A proline on a surface loop, just past a hydrophobic helical turn, is the landmark of this site on pimeloyl-ACP methyl ester carboxylesterase from Catenuloplanes. Its ring offers a small nonpolar surface, with backbone oxygens nearby that can accept hydrogen bonds. The binder was a 116-residue nanobody, numbered here sequentially along its chain. All the structures and binding effects below are predictions, and none was measured.

Target: MSRLPVWFEARGAGPVIIFPCRTRKEHADLAERLADRFRVVRYLPRHVTGIDAPEGDAEDWVTWEEQEDGPAFWGGKPIEDFPVELEVADLHRVADEAGAARFVLAGYSGTAALAAFLAPLTPRAAGLLAGGFPILGSKEYWMGSAEGARLAYLTAGLRALADNAFATALMYRAWHDRDDRPALTALPGPKIVWYGANDGEPGCLLHESRPGIRLARRLRETRAELEACGVTVLELPGLDHLSVQAAPDTVAARLRVLLAGRTW

Starting nanobody: EVQLVESGGGLVQAGGSLGLSCSASGLISSILFTGWYRQAPGKQREFVARIFSKGGTNYADTVKGRFTISRDNAKNTVYLQMNSLKPEDTAVYYCSSVTLSMKQYWGQGTLVTVSS

Predicted structure:
Amino acid sequence: MSRLPVWFEARGAGPVIIFPCRTRKEHADLAERLADRFRVVRYLPRHVTGIDAPEGDAEDWVTWEEQEDGPAFWGGKPIEDFPVELEVADLHRVADEAGAARFVLAGYSGTAALAAFLAPLTPRAAGLLAGGFPILGSKEYWMGSAEGARLAYLTAGLRALADNAFATALMYRAWHDRDDRPALTALPGPKIVWYGANDGEPGCLLHESRPGIRLARRLRETRAELEACGVTVLELPGLDHLSVQAAPDTVAARLRVLLAGRTW
Amino acid sequence: EVQLVESGGGLVQAGGSLGLSCSASGLISSILFTGWYRQAPGKQREFVARIFSKGGTNYADTVKGRFTISRDNAKNTVYLQMNSLKPEDTAVYYCSSVTLSMKQYWGQGTLVTVSS
Repeated sequence: MSRLPVWFEARGAGPVIIFPCRTRKEHADLAERLADRFRVVRYLPRHVTGIDAPEGDAEDWVTWEEQEDGPAFWGGKPIEDFPVELEVADLHRVADEAGAARFVLAGYSGTAALAAFLAPLTPRAAGLLAGGFPILGSKEYWMGSAEGARLAYLTAGLRALADNAFATALMYRAWHDRDDRPALTALPGPKIVWYGANDGEPGCLLHESRPGIRLARRLRETRAELEACGVTVLELPGLDHLSVQAAPDTVAARLRVLLAGRTW
Repeated sequence: EVQLVESGGGLVQAGGSLGLSCSASGLISSILFTGWYRQAPGKQREFVARIFSKGGTNYADTVKGRFTISRDNAKNTVYLQMNSLKPEDTAVYYCSSVTLSMKQYWGQGTLVTVSS
């Protein structure tokens, strides 16, 4: 009762894949398509406000009642740094509830960033499945983007979204000094990155409204470095940032081939 | 600020053993994990083994069963015991720590040469 509840949902059986999510719907379609071979877990991290997101169209929104122990305030104090120990402890609790000693972390876009940030920070992470995020790219850019989003949300009176953006900015601030190349080599199991070939091209509506986001270009530029770290890099022809999310059959088919026969 | 000093490198024949040490000083209470990485000539730096302050270890597949990482908290020192050494293990071995504030620190490296 004195700690934040950790919402999670598990499907299937087999090696465990864990998706940090921002809503209860996020990654559900991909998880369903992987559940015949894997035990797929989706959970809401504590820095995601409104773990009881409303039903319907509002499910992609996090709702936060103003409280001293919200994501911007842990234990009645404003946070100054991303709460790594608390986030890792929640992840371990979810893994324990799912019966997993080891797990692969997975995500897309912002949740791929969170998965890539967390995976090297626990001995229980066996691998990483990260779509639509340039892991080896500049974290300062993303930190600035999150700070800008926070200010916009505060101006619009959207406190819960502002608190999430603040926690995200703190995550990137914590991350920017880490050399991700040796961090990725510390993950012994599958490491897969995917992206739409047109991610960041004209006509990619959501993420290309922000200057400097060119996800496919960034991933192509760093492909050789990723591969040297044991990462398999998948470029998906004809898709952009949003249409990859709308193509769970395509993503699942590629992941099932690459993960065939793998255990962790 | 964390400072890391490696020691124990040297020349050893294939099949032999060698122990490396990594002594930590400074703000050591903030360390999340300490690990060993290695870089052979012309190759990228690669992970070897790591040990978390709260427990838990990870090993690269290429060293499992041959190398053991351990920690002596009283000495603030992390050890890498390397057994059944192969010429392929020849590299400069680096100690690295990551802190709770996500700062990453590196030692200067110690050369291990495994002769046939």

That proline is P123. In the starting model, the nanobody's CDR2 gathered around the target's P120 to P123 stretch. CDR3 reached the target's E85, D177 and D179 and a hydrophobic patch, while framework residues covered P182, T185 and A186. Each variant was built on and compared with the reference, meaning the best design up to that point.

The F33W+F52M variant's predicted affinity sank far below that of the starting reference. The binder's F33, in CDR1, had only grazed the target's P120 and L121, while F52, in CDR2, had rested against L121, T122 and P123. The variant could not be placed reliably on the target. Tryptophan may have been too bulky, or flexible methionine a poor substitute for a flat ring.

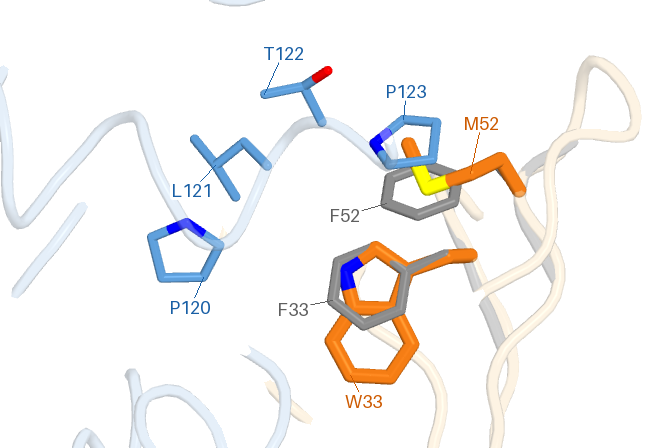
F33W+F52M laid onto the earlier pose near target P120 to P123, with old side chains gray, new ones orange and target residues blue. Here and below, any dashes link polar atoms that lie close in one sampled model; the description keeps to bonds found in a majority of the models.

The S30G+L100N variant was predicted to bind the target better, and it became the reference. In CDR3, L100 had leaned on the target's E85. Asparagine kept that contact and added a hydrogen bond, a sensible match for a carboxylate. Position 30 in CDR1 made no lasting contact either way, so the new bond is the likelier explanation, though the mutations were not tried separately.

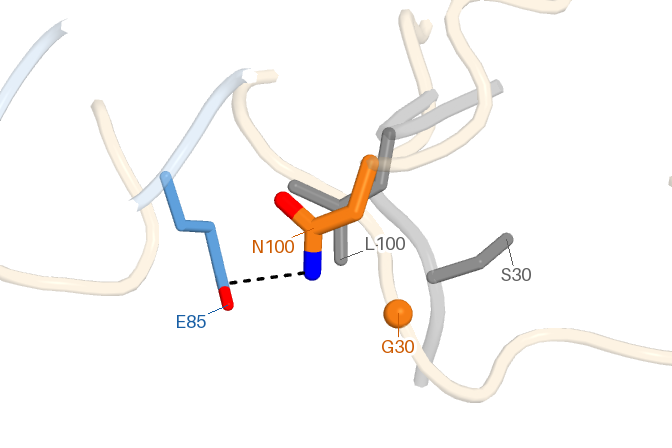
S30G+L100N, with the target's E85.

For G56I+V98M, predicted binding was much stronger than the reference's, and both mutations were carried forward. In CDR2, G56 had hardly reached the target's P123, whereas isoleucine settled against its ring. In CDR3, V98 had lacked a steady partner, and the longer methionine lay against the target's R178. Added packing at either spot or both apparently outweighed the loss of a salt bridge between the binder's K54 and the target's E85.

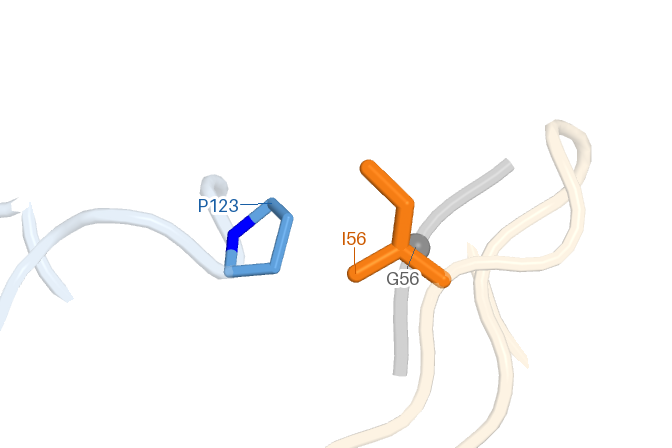
G56I beside the target's P123.

When R50P+N58D was introduced, the modelled complex was far weaker. Both positions are in CDR2: R50 had hydrogen-bonded to the target backbone at P120 and T122, and N58 to the backbone of P123 while also touching that residue. No dependable pose emerged. Proline cannot donate hydrogen bonds, and aspartate's side chain normally cannot either, which may explain the drop.

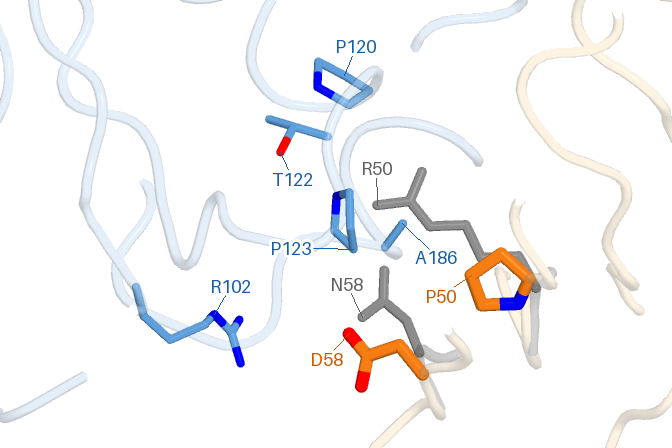
R50P+N58D laid onto the earlier pose, with target R102, P120, T122, P123 and A186.

The expected effect of F33V+N58R on affinity was strongly detrimental. Valine shrank the binder's F33, a marginal contact with the target's P120 and L121, and arginine replaced N58's compact amide at P123. The binding mode became uncertain. Arginine can donate hydrogen bonds, but it may have been too long to make this one.

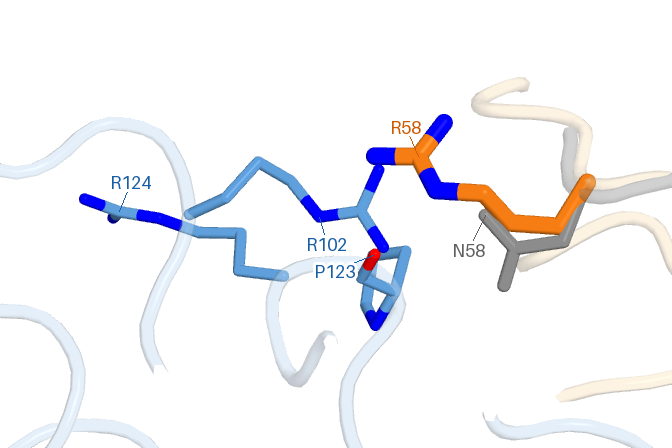
N58R laid onto the earlier pose, with target R102, P123 and R124.

Following L32V+N58R, predicted binding was sharply reduced, again without a trustworthy pose. In CDR1, L32 had lain against the target's L121, which a shorter valine might not reach. Two large losses sharing N58R cast suspicion on the arginine, without clearing either companion mutation.

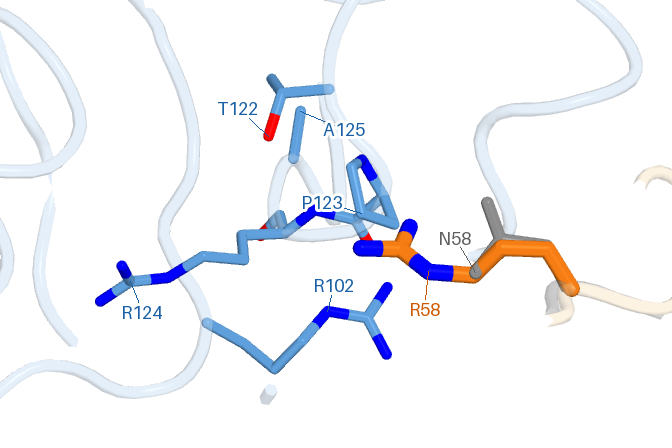
N58R laid onto the earlier pose, with target R102 and T122 to A125.

The F52L+Q104M variant's computed affinity fell far below the reference's. It gave up the binder's aromatic ring over target L121 to P123, along with the CDR3 glutamine that hydrogen-bonded to the backbone of target D179. The model found no convincing placement. Leucine offers less surface and methionine lacks the amide, so either could have been responsible.

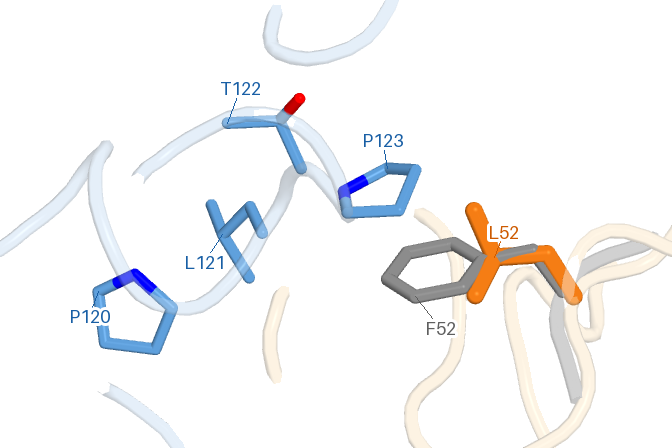
F52L laid onto the earlier pose, with target P120 to P123.

The K54E+N100R variant was predicted to bind better, and it took over as the reference. At binder position 100, arginine stayed against the target's E85 and exchanged asparagine's hydrogen bond for a salt bridge. K54, in CDR2, had already lost its partner, and glutamate found none. The new charge pair plausibly drove the gain, although the charge reversal at 54 may also have mattered.

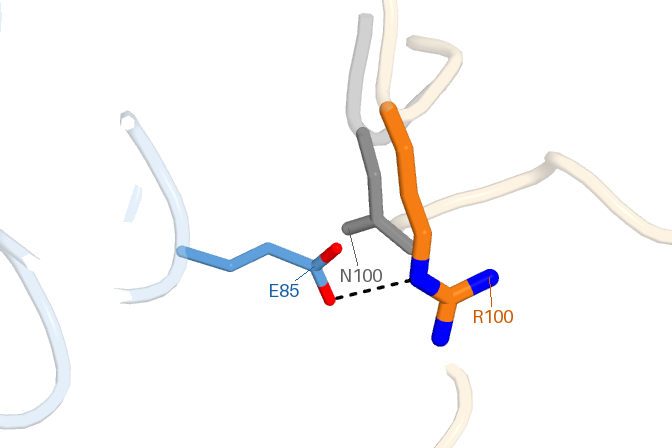
N100R with the target's E85.

With R50D+M98K, computed binding was far weaker than the reference's, and the pose was unresolved. Aspartate put a negative charge where the binder's R50 had bonded to the backbone of target P120 and T122. Lysine put a positive charge where M98 had rested on the target's R178. Both changes could have turned a favorable contact into a repulsive one.

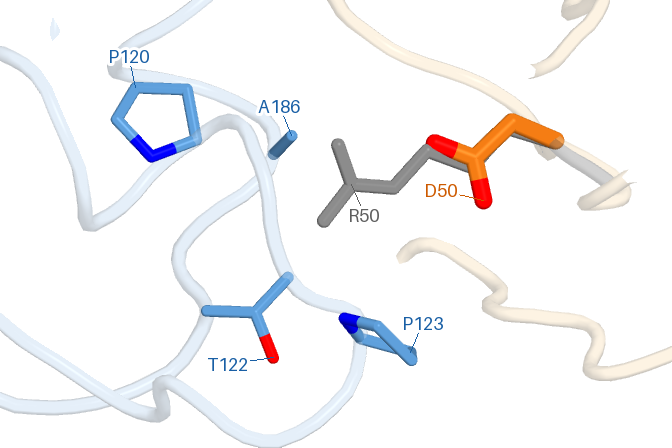
R50D laid onto the earlier pose, with target P120, T122, P123 and A186.

When L32I+N58T was introduced, the predicted complex was weaker. The binder's L32 by now only brushed the target's L121, and isoleucine did the same. Threonine at 58 lost the hydrogen bond to the target's P123 and scarcely touched it, and the binder's R50 also lost its bond to T122. This suggests that N58 helped hold the surrounding contacts in position.

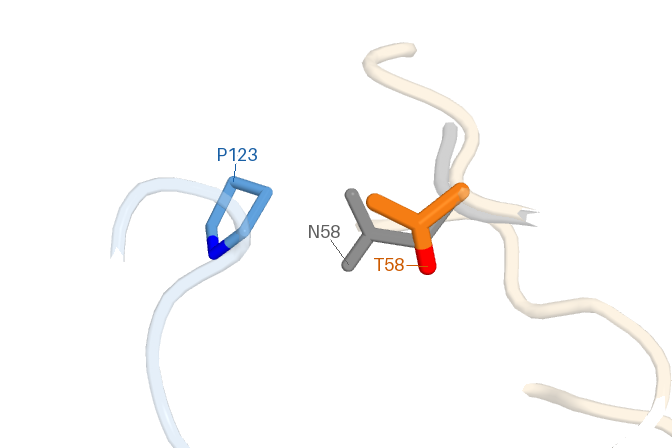
N58T beside the target's P123.

F52R+K103R was expected to be very detrimental to affinity, and it yielded no reliable pose. In CDR3, K103 had retained only a slight contact with the target's D177, and arginine preserved its charge. The more drastic change was at binder position 52, where a charged group replaced the ring lying on target L121 to P123, making it the likelier cause.

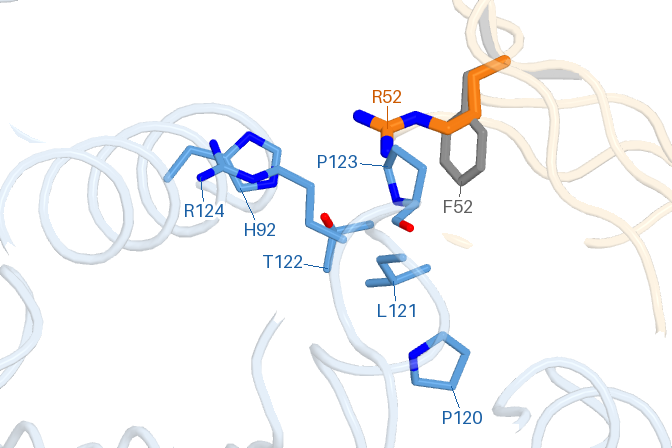
F52R laid onto the earlier pose, with target H92 and P120 to R124.

Following F52L+E54Q, modelled binding dropped steeply and the nanobody's placement was again unclear. The binder's E54 had no steady contact to lose, so suspicion fell on F52L. Even a hydrophobic leucine seemed unable to replace phenylalanine against the target's L121, T122 and P123.

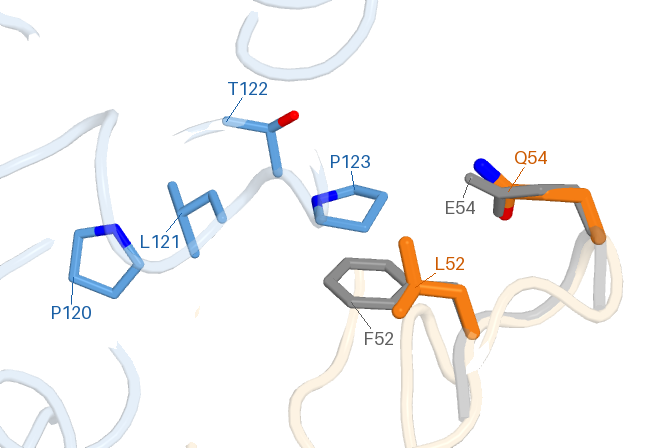
F52L+E54Q laid onto the earlier pose, with target P120 to P123.

The L32F+F52D variant's predicted affinity ended up far below the reference's. Phenylalanine enlarged a binder residue that had just skimmed the target's L121, while aspartate put a small, charged side chain in place of F52's broad contact. No credible pose was found. A carboxylate would be expected to fit poorly against that largely nonpolar surface.

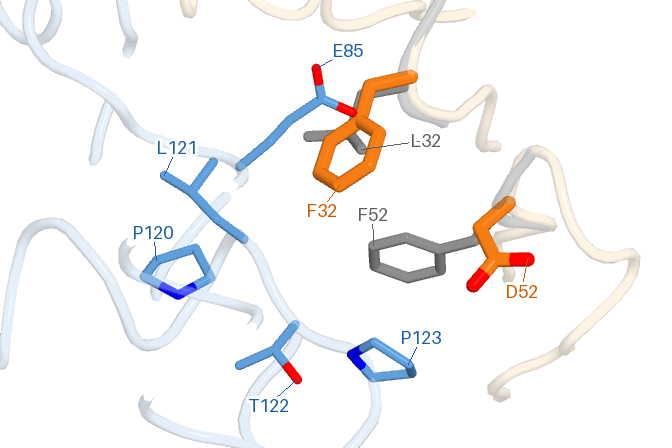
L32F+F52D laid onto the earlier pose, with target E85 and P120 to P123.

The N58I+M98D variant was expected to bind much worse, with no well-defined pose. Isoleucine could not supply N58's hydrogen bond to the target's P123. Aspartate at binder position 98 might in principle have paired with the target's R178, but it gave up methionine's reach and nonpolar surface. Any benefit from that charge did not rescue the pair.

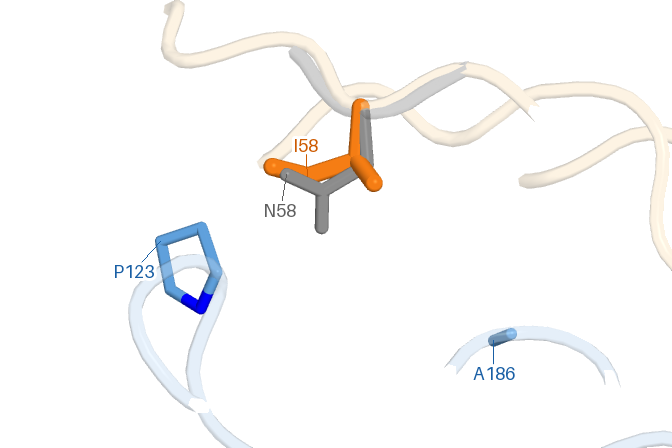
N58I laid onto the earlier pose, with target P123 and A186.

For R50K+R100S, predicted binding was far weaker than the reference's, and the pose could not be trusted. Lysine kept the binder's charge at 50 but lacked the broad guanidinium group that had bonded to target P120 and T122. Serine was too short and too neutral to replace R100's salt bridge with the target's E85. Either loss may have been enough.

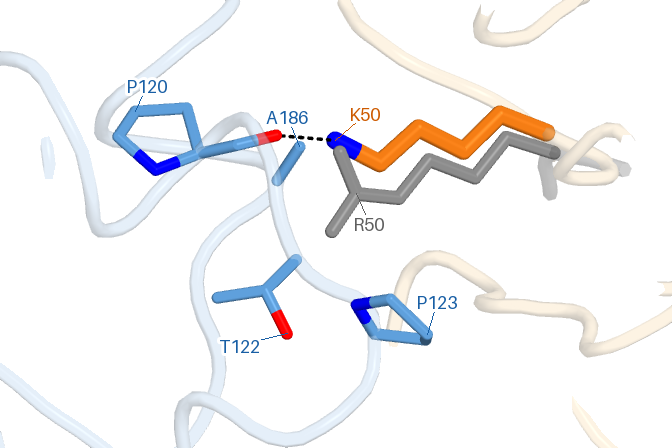
R50K, with target P120, T122, P123 and A186.

The best design overall was the reference established by K54E+N100R. It differed from the start by S30G+K54E+G56I+V98M+L100R, had a confidently modelled interface, and was predicted to bind far better than the starting nanobody.

Final nanobody: EVQLVESGGGLVQAGGSLGLSCSASGLISGILFTGWYRQAPGKQREFVARIFSEGITNYADTVKGRFTISRDNAKNTVYLQMNSLKPEDTAVYYCSSMTRSMKQYWGQGTLVTVSS

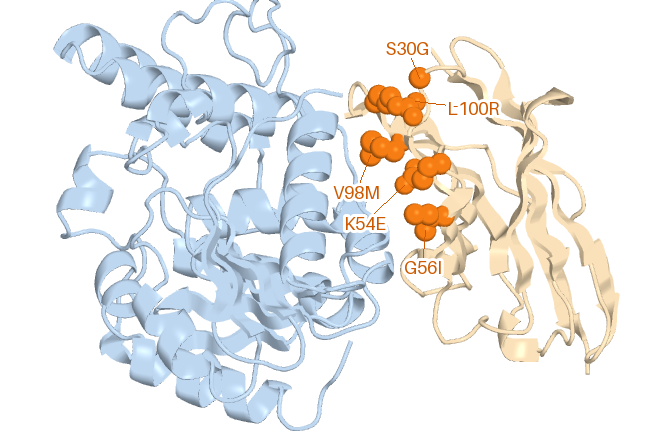
The final complex, with the target pale blue, the binder pale orange and side chains that differ from the start as orange spheres.

The predictions favored a precise CDR2 fit around the target's P120 to P123 stretch: arginine at binder position 50 and asparagine at 58 for backbone hydrogen bonds, phenylalanine at 52 for a flat nonpolar contact, and isoleucine at 56 against P123. In CDR3, they favored a long, uncharged methionine at 98 beside the target's R178, and a polar partner for E85 at 100, with arginine in the best design.

The binder's Q104 also bonded to the backbone of target D179, and M102 sat among the target's V84, F117, L121 and A174. In the framework, Y37 and W106 rested on the target's P182, F47 on T185 and A186, E46 on T185, and Q44 on A228. M102 and these framework residues were never varied, so their preferences remain untested.

Above all, the predictions argued against replacing the binder's R50, F52 or N58, even with similar side chains, and gave no support to a charge at 98. Every variant touching those three residues lost ground, though each carried a second mutation. The favored route was to keep that core and add packing and complementary charge around it.